The target was a DUF3467 domain-containing protein from the bacterial candidate phyla. Its binding site ran mostly along beta strands and the loops beside them, offering backbone for hydrogen bonding and a mix of polar and hydrophobic side chains.

Target sequence: MAGEQNVQGQAPPMAGQGGMQVKASEDQLKGRYSSHMQVLHTREEFVLDFMALYPPQGQLVSRVLVSPAHFKRMVAALTDNLAKYEKQFGKVQAGTAETSKEKEIGFRLE

Starting minibinder, 85 residues: GKLLVDIAIDESVYEEFKKMTEEEAAEYLANILELTLAPLKGKEFDDFDEELEGSENPFIREIEKLVEEKIKERLGIDVKIRIFV

Predicted starting complex, target first:
Amino acid sequence: MAGEQNVQGQAPPMAGQGGMQVKASEDQLKGRYSSHMQVLHTREEFVLDFMALYPPQGQLVSRVLVSPAHFKRMVAALTDNLAKYEKQFGKVQAGTAETSKEKEIGFRLE
Amino acid sequence: GKLLVDIAIDESVYEEFKKMTEEEAAEYLANILELTLAPLKGKEFDDFDEELEGSENPFIREIEKLVEEKIKERLGIDVKIRIFV
Repeated sequence: MAGEQNVQGQAPPMAGQGGMQVKASEDQLKGRYSSHMQVLHTREEFVLDFMALYPPQGQLVSRVLVSPAHFKRMVAALTDNLAKYEKQFGKVQAGTAETSKEKEIGFRLE
Repeated sequence: GKLLVDIAIDESVYEEFKKMTEEEAAEYLANILELTLAPLKGKEFDDFDEELEGSENPFIREIEKLVEEKIKERLGIDVKIRIFV
């Protein structure tokens, strides 16, 4: 009834030539900001949900399911990329609650 | 068994949470999780035998606890929620 695959809208055919065919809409290529990620797993897969939150509302941006082996490689890649970022631009502070009560004068900035 | 759900939230969202009570923030997150976890209703989860501690931030710890209670009531799922801010 409905044509499968043709709901992707403007599937750009610019994703390479030969044996590569990658489809993405213009909106997918622009991406969406995510202010919330949640991750969980079953025995067979990990589920990552990315949300754009603007209280009192929010939207699910993407739900991605990946195998445990792929997830492990993703974690390694993400970790390495963050390390390179911090080497170039300085340490990223995340999680103000862990040390906010004990913050002291002379706190390192790297 | 329990389903472990780890959540990373952006600093801007955390700043909005600080304008709420723990109950209000937990309600907001529970509404999100009710939607996103609904497909897992009725499924069985493997137990894990480790003791997972909640946040060291008392505000976040209370939110985690309230969300776990709300999800159990709404979906019947035993969850462990860990929020990284």

Every structure and binding outcome here was computed, and none was measured.

In the starting model, the binder's first strand paired with the target's backbone at S35, M37 and V39, while two helices covered the neighboring surface. In each round, a script applied substitutions to the current lead, the best design up to that point.

## Round 1: L4V/E11S

Given L4V/E11S, the binder was predicted to bind about as well as before. Its strand residue L4 only grazed target V39, L40 and H41, and valine still brushed the first two. In the first helix, E11S gave up a faint contact with target T96. Neither position had much to lose, and the starting design remained the current lead.

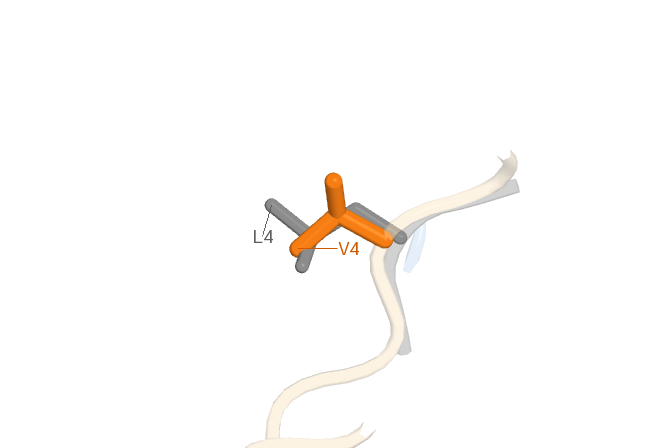
L4V is shown with the old side chain in gray and the new in orange, with no target residue (blue in other close-ups) near enough to draw. The close-ups each come from a single predicted structure, whose polar contacts are dashed; only those that persist from model to model count as bonds in the text.

## Round 2: I9T/L35F

Think of I9T/L35F as a large upgrade to predicted binding. On the binder's strand, I9 had rested against target H36, and threonine hydrogen-bonded to it instead. A small hydroxyl-bearing side chain plausibly suited the polar histidine ring better than a pure hydrocarbon did.

Position 35, in the second helix, had no lasting target contact either way, although an indirect contribution could not be excluded. Binder F45 also settled against target T42. Both substitutions were carried forward.

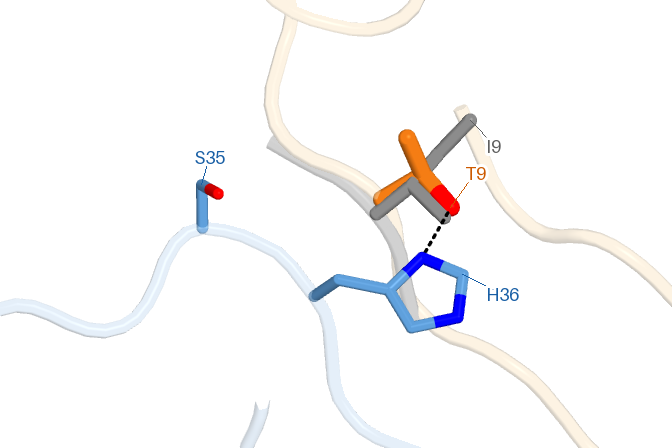
I9T is shown beside target S35 and H36.

## Round 3: T9Y/D10H

Carrying T9Y/D10H, the modelled complex appeared far less stable than the current lead. Tyrosine still hydrogen-bonded to target H36 and added packing against H36 and L53, while histidine in the adjoining loop kept D10's contacts with target S35. But the binder shifted, and its F45 left target T42. The bulky ring may have been hard to accommodate, and the pair was dropped.

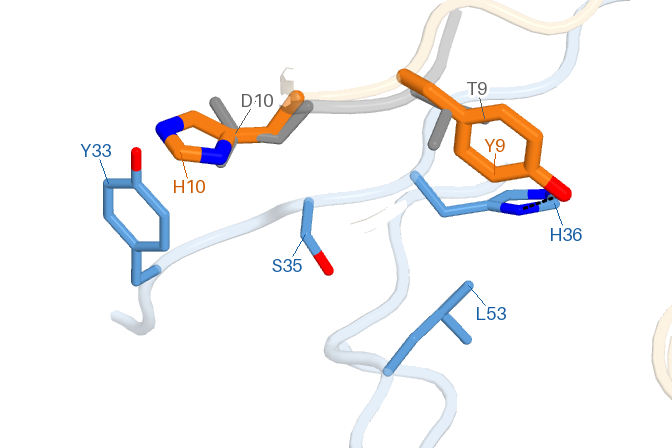
T9Y and D10H are shown with target Y33, S35, H36 and L53.

## Round 4: Y14S/E16L

The Y14S/E16L variant was expected to bind more loosely than the current lead and was set aside. Both positions lay in the first helix. Leucine preserved E16's contact with target P55, whereas serine lost the packing of Y14 against target T96. The missing ring was a plausible cause, though removing the glutamate's charge could also have mattered.

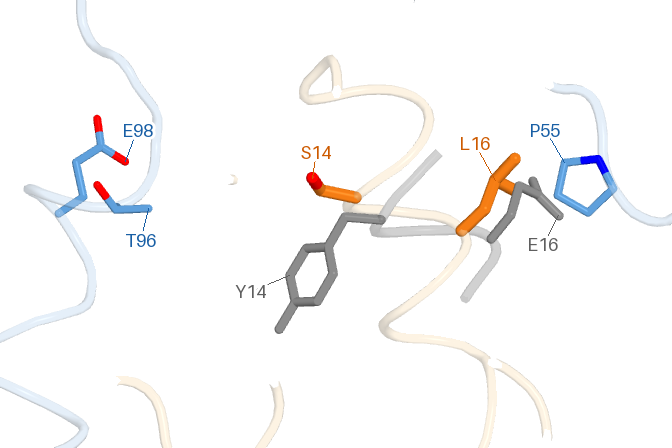
Y14S and E16L are shown with target P55, T96 and E98.

## Round 5: T9I/D46E

The prediction marked T9I/D46E as affinity-reducing, so it was not kept. Restoring isoleucine removed the hydrogen bond to target H36, leaving only glancing contact with it and S35. In a binder loop, glutamate maintained D46's salt bridge to target R43 but lost the accompanying packing. The result fit a useful role for threonine without isolating it.

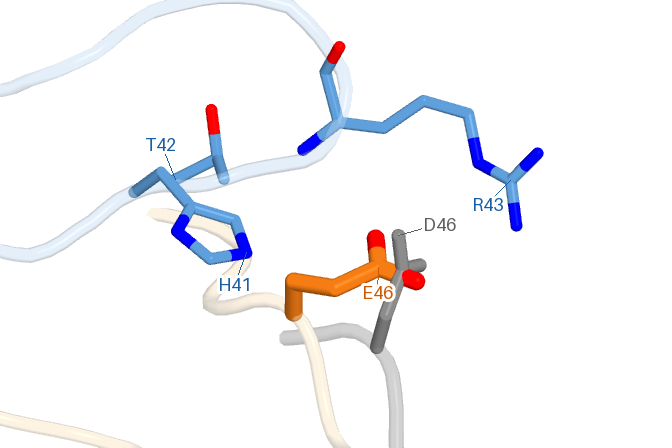
D46E is shown near target H41, T42 and R43.

## Round 6: Y28L/E44T

With Y28L/E44T, the binder was predicted to bind worse than the current lead. From the second helix, Y28 had spread across target L53, P55, P56 and Q57 and hydrogen-bonded to the Q57 backbone. Leucine retained only P56. Aromatic rings stack well against prolines, which may explain the cost.

The loop substitution E44T removed a faint contact with target T42. Binder V13 and F17 picked up target P55, but binder L40 and F45 lost their packing against target L40 and T42, respectively. The pair was discarded.

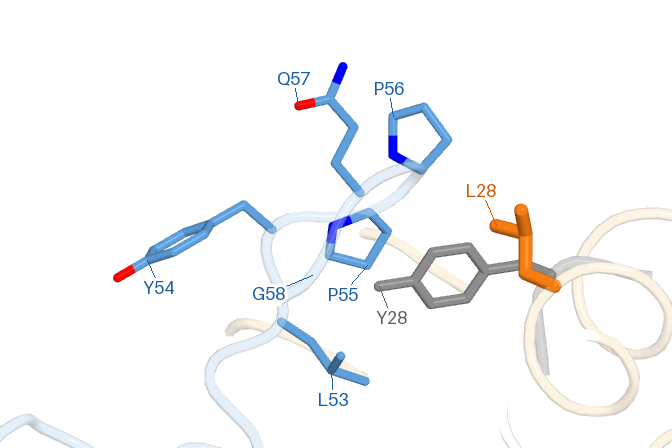
Y28L is shown against target L53 through G58.

## Round 7: D10N/F45I

Think of D10N/F45I as roughly neutral for predicted binding. Asparagine kept the contacts with target S35 and added a hydrogen bond to target Y33. Isoleucine surrendered the loop's packing against target T42 and merely skimmed H41. The effects may have cancelled, or both may have been small, and the current lead stayed.

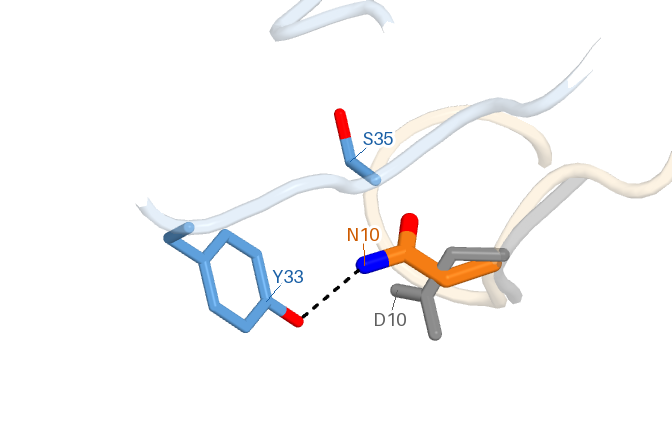
D10N is shown beside target Y33 and S35.

## Round 8: T9I/Y28F

With T9I/Y28F in place, the computed complex looked far less stable than the current lead. Isoleucine touched target H36 without hydrogen-bonding to it. Phenylalanine preserved Y28's packing but lacked the hydroxyl that had reached the target's Q57 backbone.

Elsewhere, binder V85 gained a backbone hydrogen bond to target G95, and binder F45 lost target T42. Removing both hydroxyls probably hurt, though their shares could not be separated. Neither substitution was kept.

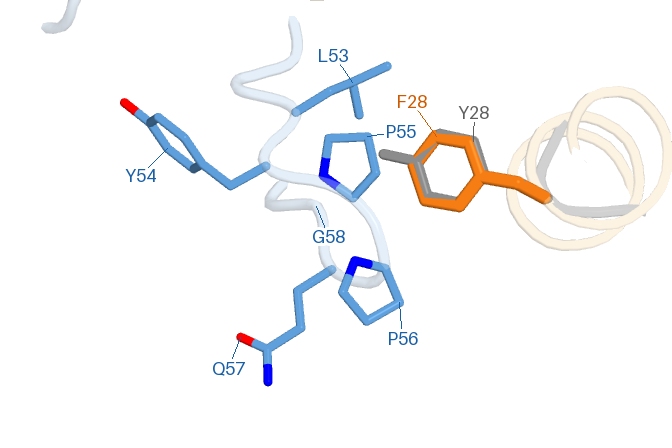
Y28F is shown against target L53 through G58.

## Round 9: V13Y/F45K

V13Y/F45K came out as a likely looser binder in the prediction and was dropped. In the first helix, tyrosine kept V13's contact with target L53 and reached S35, while lysine in the loop let go of target T42. Binder E16 and I32 also lost target P55 and L53, respectively. Since losing the T42 contact had been tolerated in round 7, crowding by tyrosine seemed a reasonable suspect.

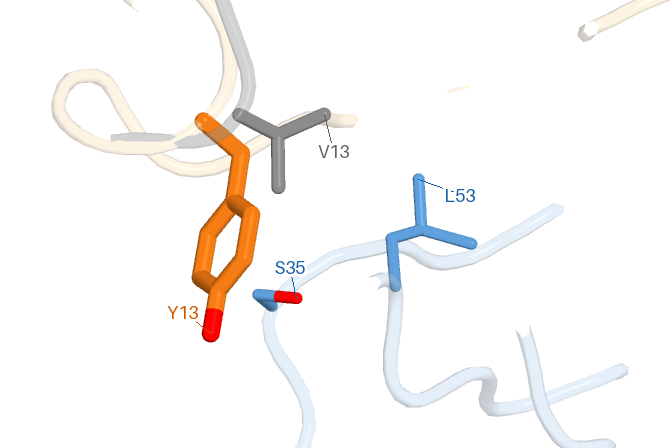
V13Y is shown with target S35 and L53.

## Round 10: Y14R/N57T

The computed verdict on Y14R/N57T was reduced affinity, leaving the current lead in place. Arginine only brushed target T96, where tyrosine had packed, and loop position 57 made no steady target contact in either form. As in round 4, the loss hinted that the ring at binder position 14 was useful.

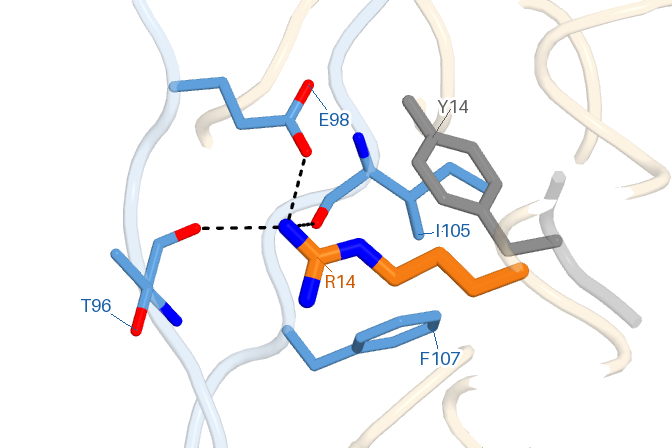
Y14R is shown with target T96, E98, I105 and F107.

## Round 11: L29T/T36Y

Given L29T/T36Y, the binder was expected to bind far worse than the current lead. In the second helix, T36 had hydrogen-bonded to target Q38 and, through its own backbone, to target R63. Tyrosine replaced these links with hydrogen bonds to the target backbone at Q38, L40 and V47, packing against those residues and D49.

L29T, meanwhile, lost a slight contact with target H36. The tyrosine's broader reach apparently did not compensate for what the pair disturbed, and both were discarded.

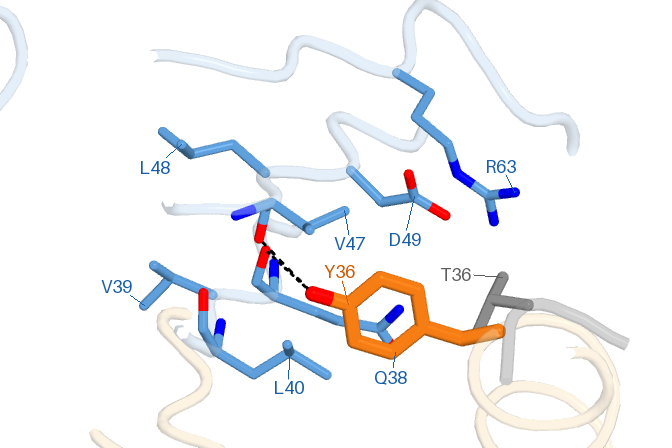
T36Y is shown among target residues including Q38, L40, V47, D49 and R63.

## Round 12: A38K/K41L

Think of A38K/K41L as a predicted upgrade to binding over the current lead. Both positions sat in the second helix, and neither held a steady target contact before or after, so their contacts did not explain the gain. An effect on the helix or the following loop was one possibility. Both substitutions were carried forward, joining I9T/L35F.

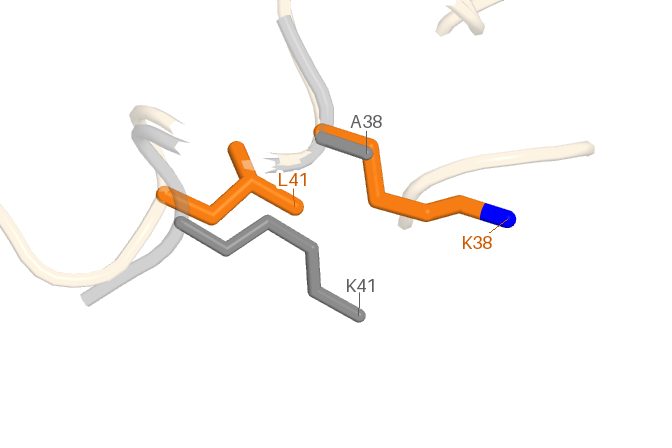
A38K and K41L are shown with no target residue near enough to draw.

## Round 13: M20F/T36D

Carrying M20F/T36D, the modelled complex appeared far less stable than the current lead and was abandoned. Previously, loop residue M20 had rested on target P55, and binder T36 had linked target Q38 and R63. The variant could not be placed reliably on the target, so its contacts were unknown. Repulsion between aspartate and nearby target D49 was conceivable, as was a poor fit for phenylalanine.

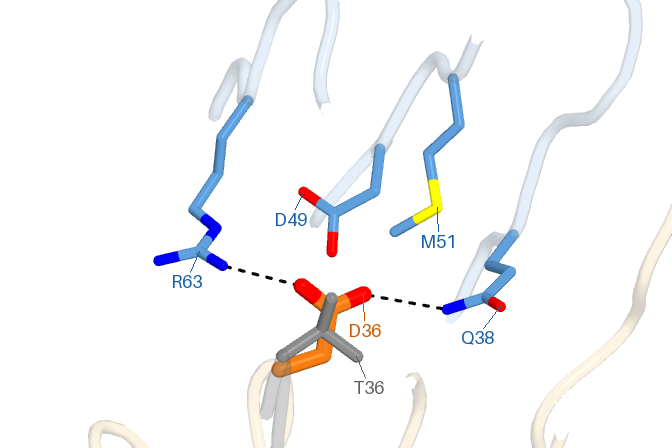
T36D is shown with target Q38, D49, M51 and R63.

## Round 14: L3F/D46S

The L3F/D46S variant was predicted to be about on par with the current lead and was not adopted. Phenylalanine lost the strand's contact between L3 and target L40. Binder D46, by now only grazing target R43, became a serine that grazed H41 and T42. Neither original contact seemed essential.

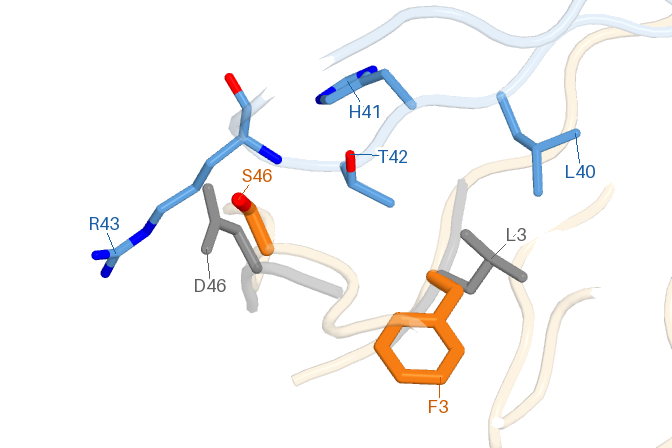
L3F and D46S are shown with target L40, H41, T42 and R43.

## Round 15: D10N/T36W

The prediction marked D10N/T36W as strongly affinity-reducing, and it was dropped. Asparagine retained the current lead's contacts with target Y33 and S35. Tryptophan kept the backbone link to target R63 but traded the Q38 hydrogen bond for packing against target M51 and L60, and binder I32 also reached M51. Because D10N had been tolerated in round 7, tryptophan was the likelier cause.

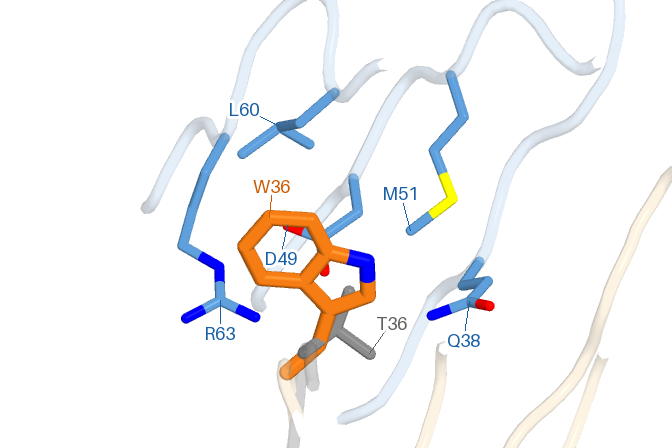
T36W is shown with target Q38, D49, M51, L60 and R63.

## Round 16: L33G/L40Y

With L33G/L40Y in its second helix, the binder was predicted to bind far worse than the current lead. Binder L40 had nestled against target L40, V47 and R63, while tyrosine touched target L40 and T42. Glycine erased a light contact with target Q38.

Binder F45 lost target T42, although binder V5 and I32 gained target Q38 and M51, respectively. Glycine may have destabilized the helix, or tyrosine may have fitted poorly. Neither was kept.

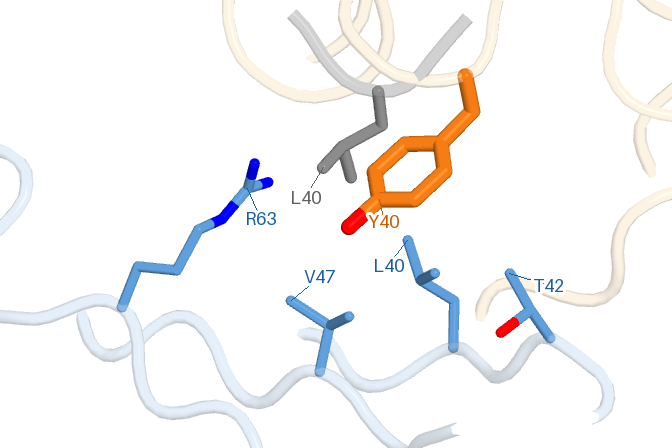
Binder L40Y is shown with target L40, T42, V47 and R63.

## Round 17: V13W/E56N

Think of V13W/E56N as a large downgrade to predicted binding. Tryptophan extended V13's packing from target L53 to P55, while the loop substitution E56N lost a marginal contact with target T99. Binder T9 also switched its hydrogen bond from target H36 to the S35 backbone. As in round 9, a large ring at position 13 seemed to disturb neighboring contacts, and the pair was dropped.

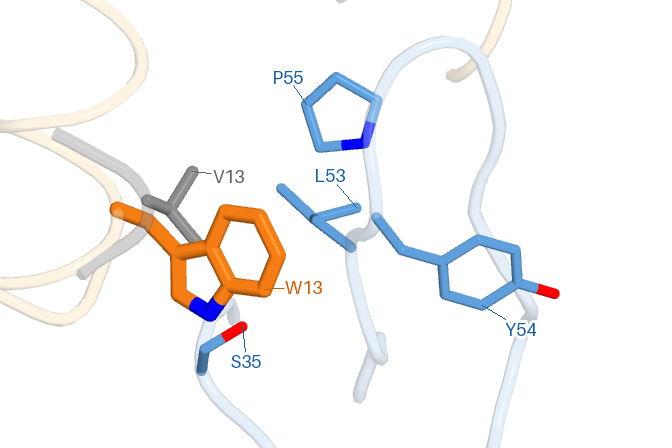
V13W is shown with target S35, L53, Y54 and P55.

## The resulting design

The best design carried I9T/L35F/A38K/K41L and was predicted to bind far better than the start. Its confidently modelled interface included binder K43 lying against target T42 and forming a salt bridge with target E45.

Final sequence: GKLLVDIATDESVYEEFKKMTEEEAAEYLANILEFTLKPLLGKEFDDFDEELEGSENPFIREIEKLVEEKIKERLGIDVKIRIFV

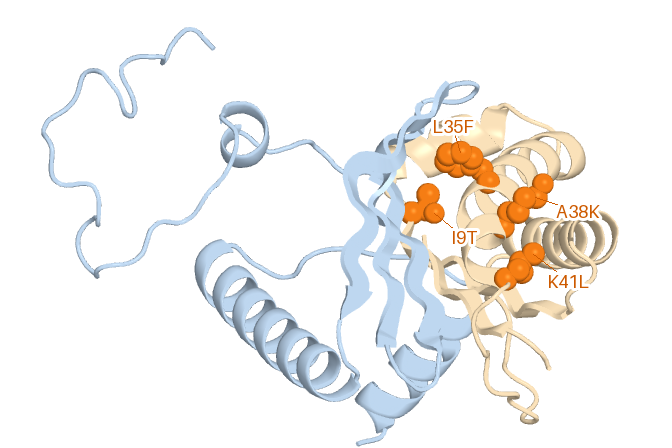
The final complex is shown with the target in pale blue, the binder in pale orange and side chains that differ from the start as orange spheres.

## What this target wants

Because substitutions came in pairs, preferences at single positions remained inferences. The predictions favored a binder whose backbone at positions 6, 8 and 10 paired with target V39, M37 and S35, with a small hydrogen-bonding threonine at position 9 facing target H36.

Around target L53 and P55, they favored a compact valine at binder position 13 and a tyrosine at 28, supplying both ring and hydroxyl, supported by E16, M20 and I32. Further along the binder, they favored small, uncharged threonine at 36 beside target Q38, and leucine at 40 against target L40 and V47. Binder Y14 also seemed worth keeping, as did the K38/L41 pair, while positions 3, 4 and 11 looked more forgiving.

The predictions argued against bulky aromatics at binder positions 9, 13, 36 and 40, a negative charge at 36, and possibly glycine within the second helix. Larger side chains often reached more of the target, but the favored designs preserved the existing hydrogen bonds and compact packing.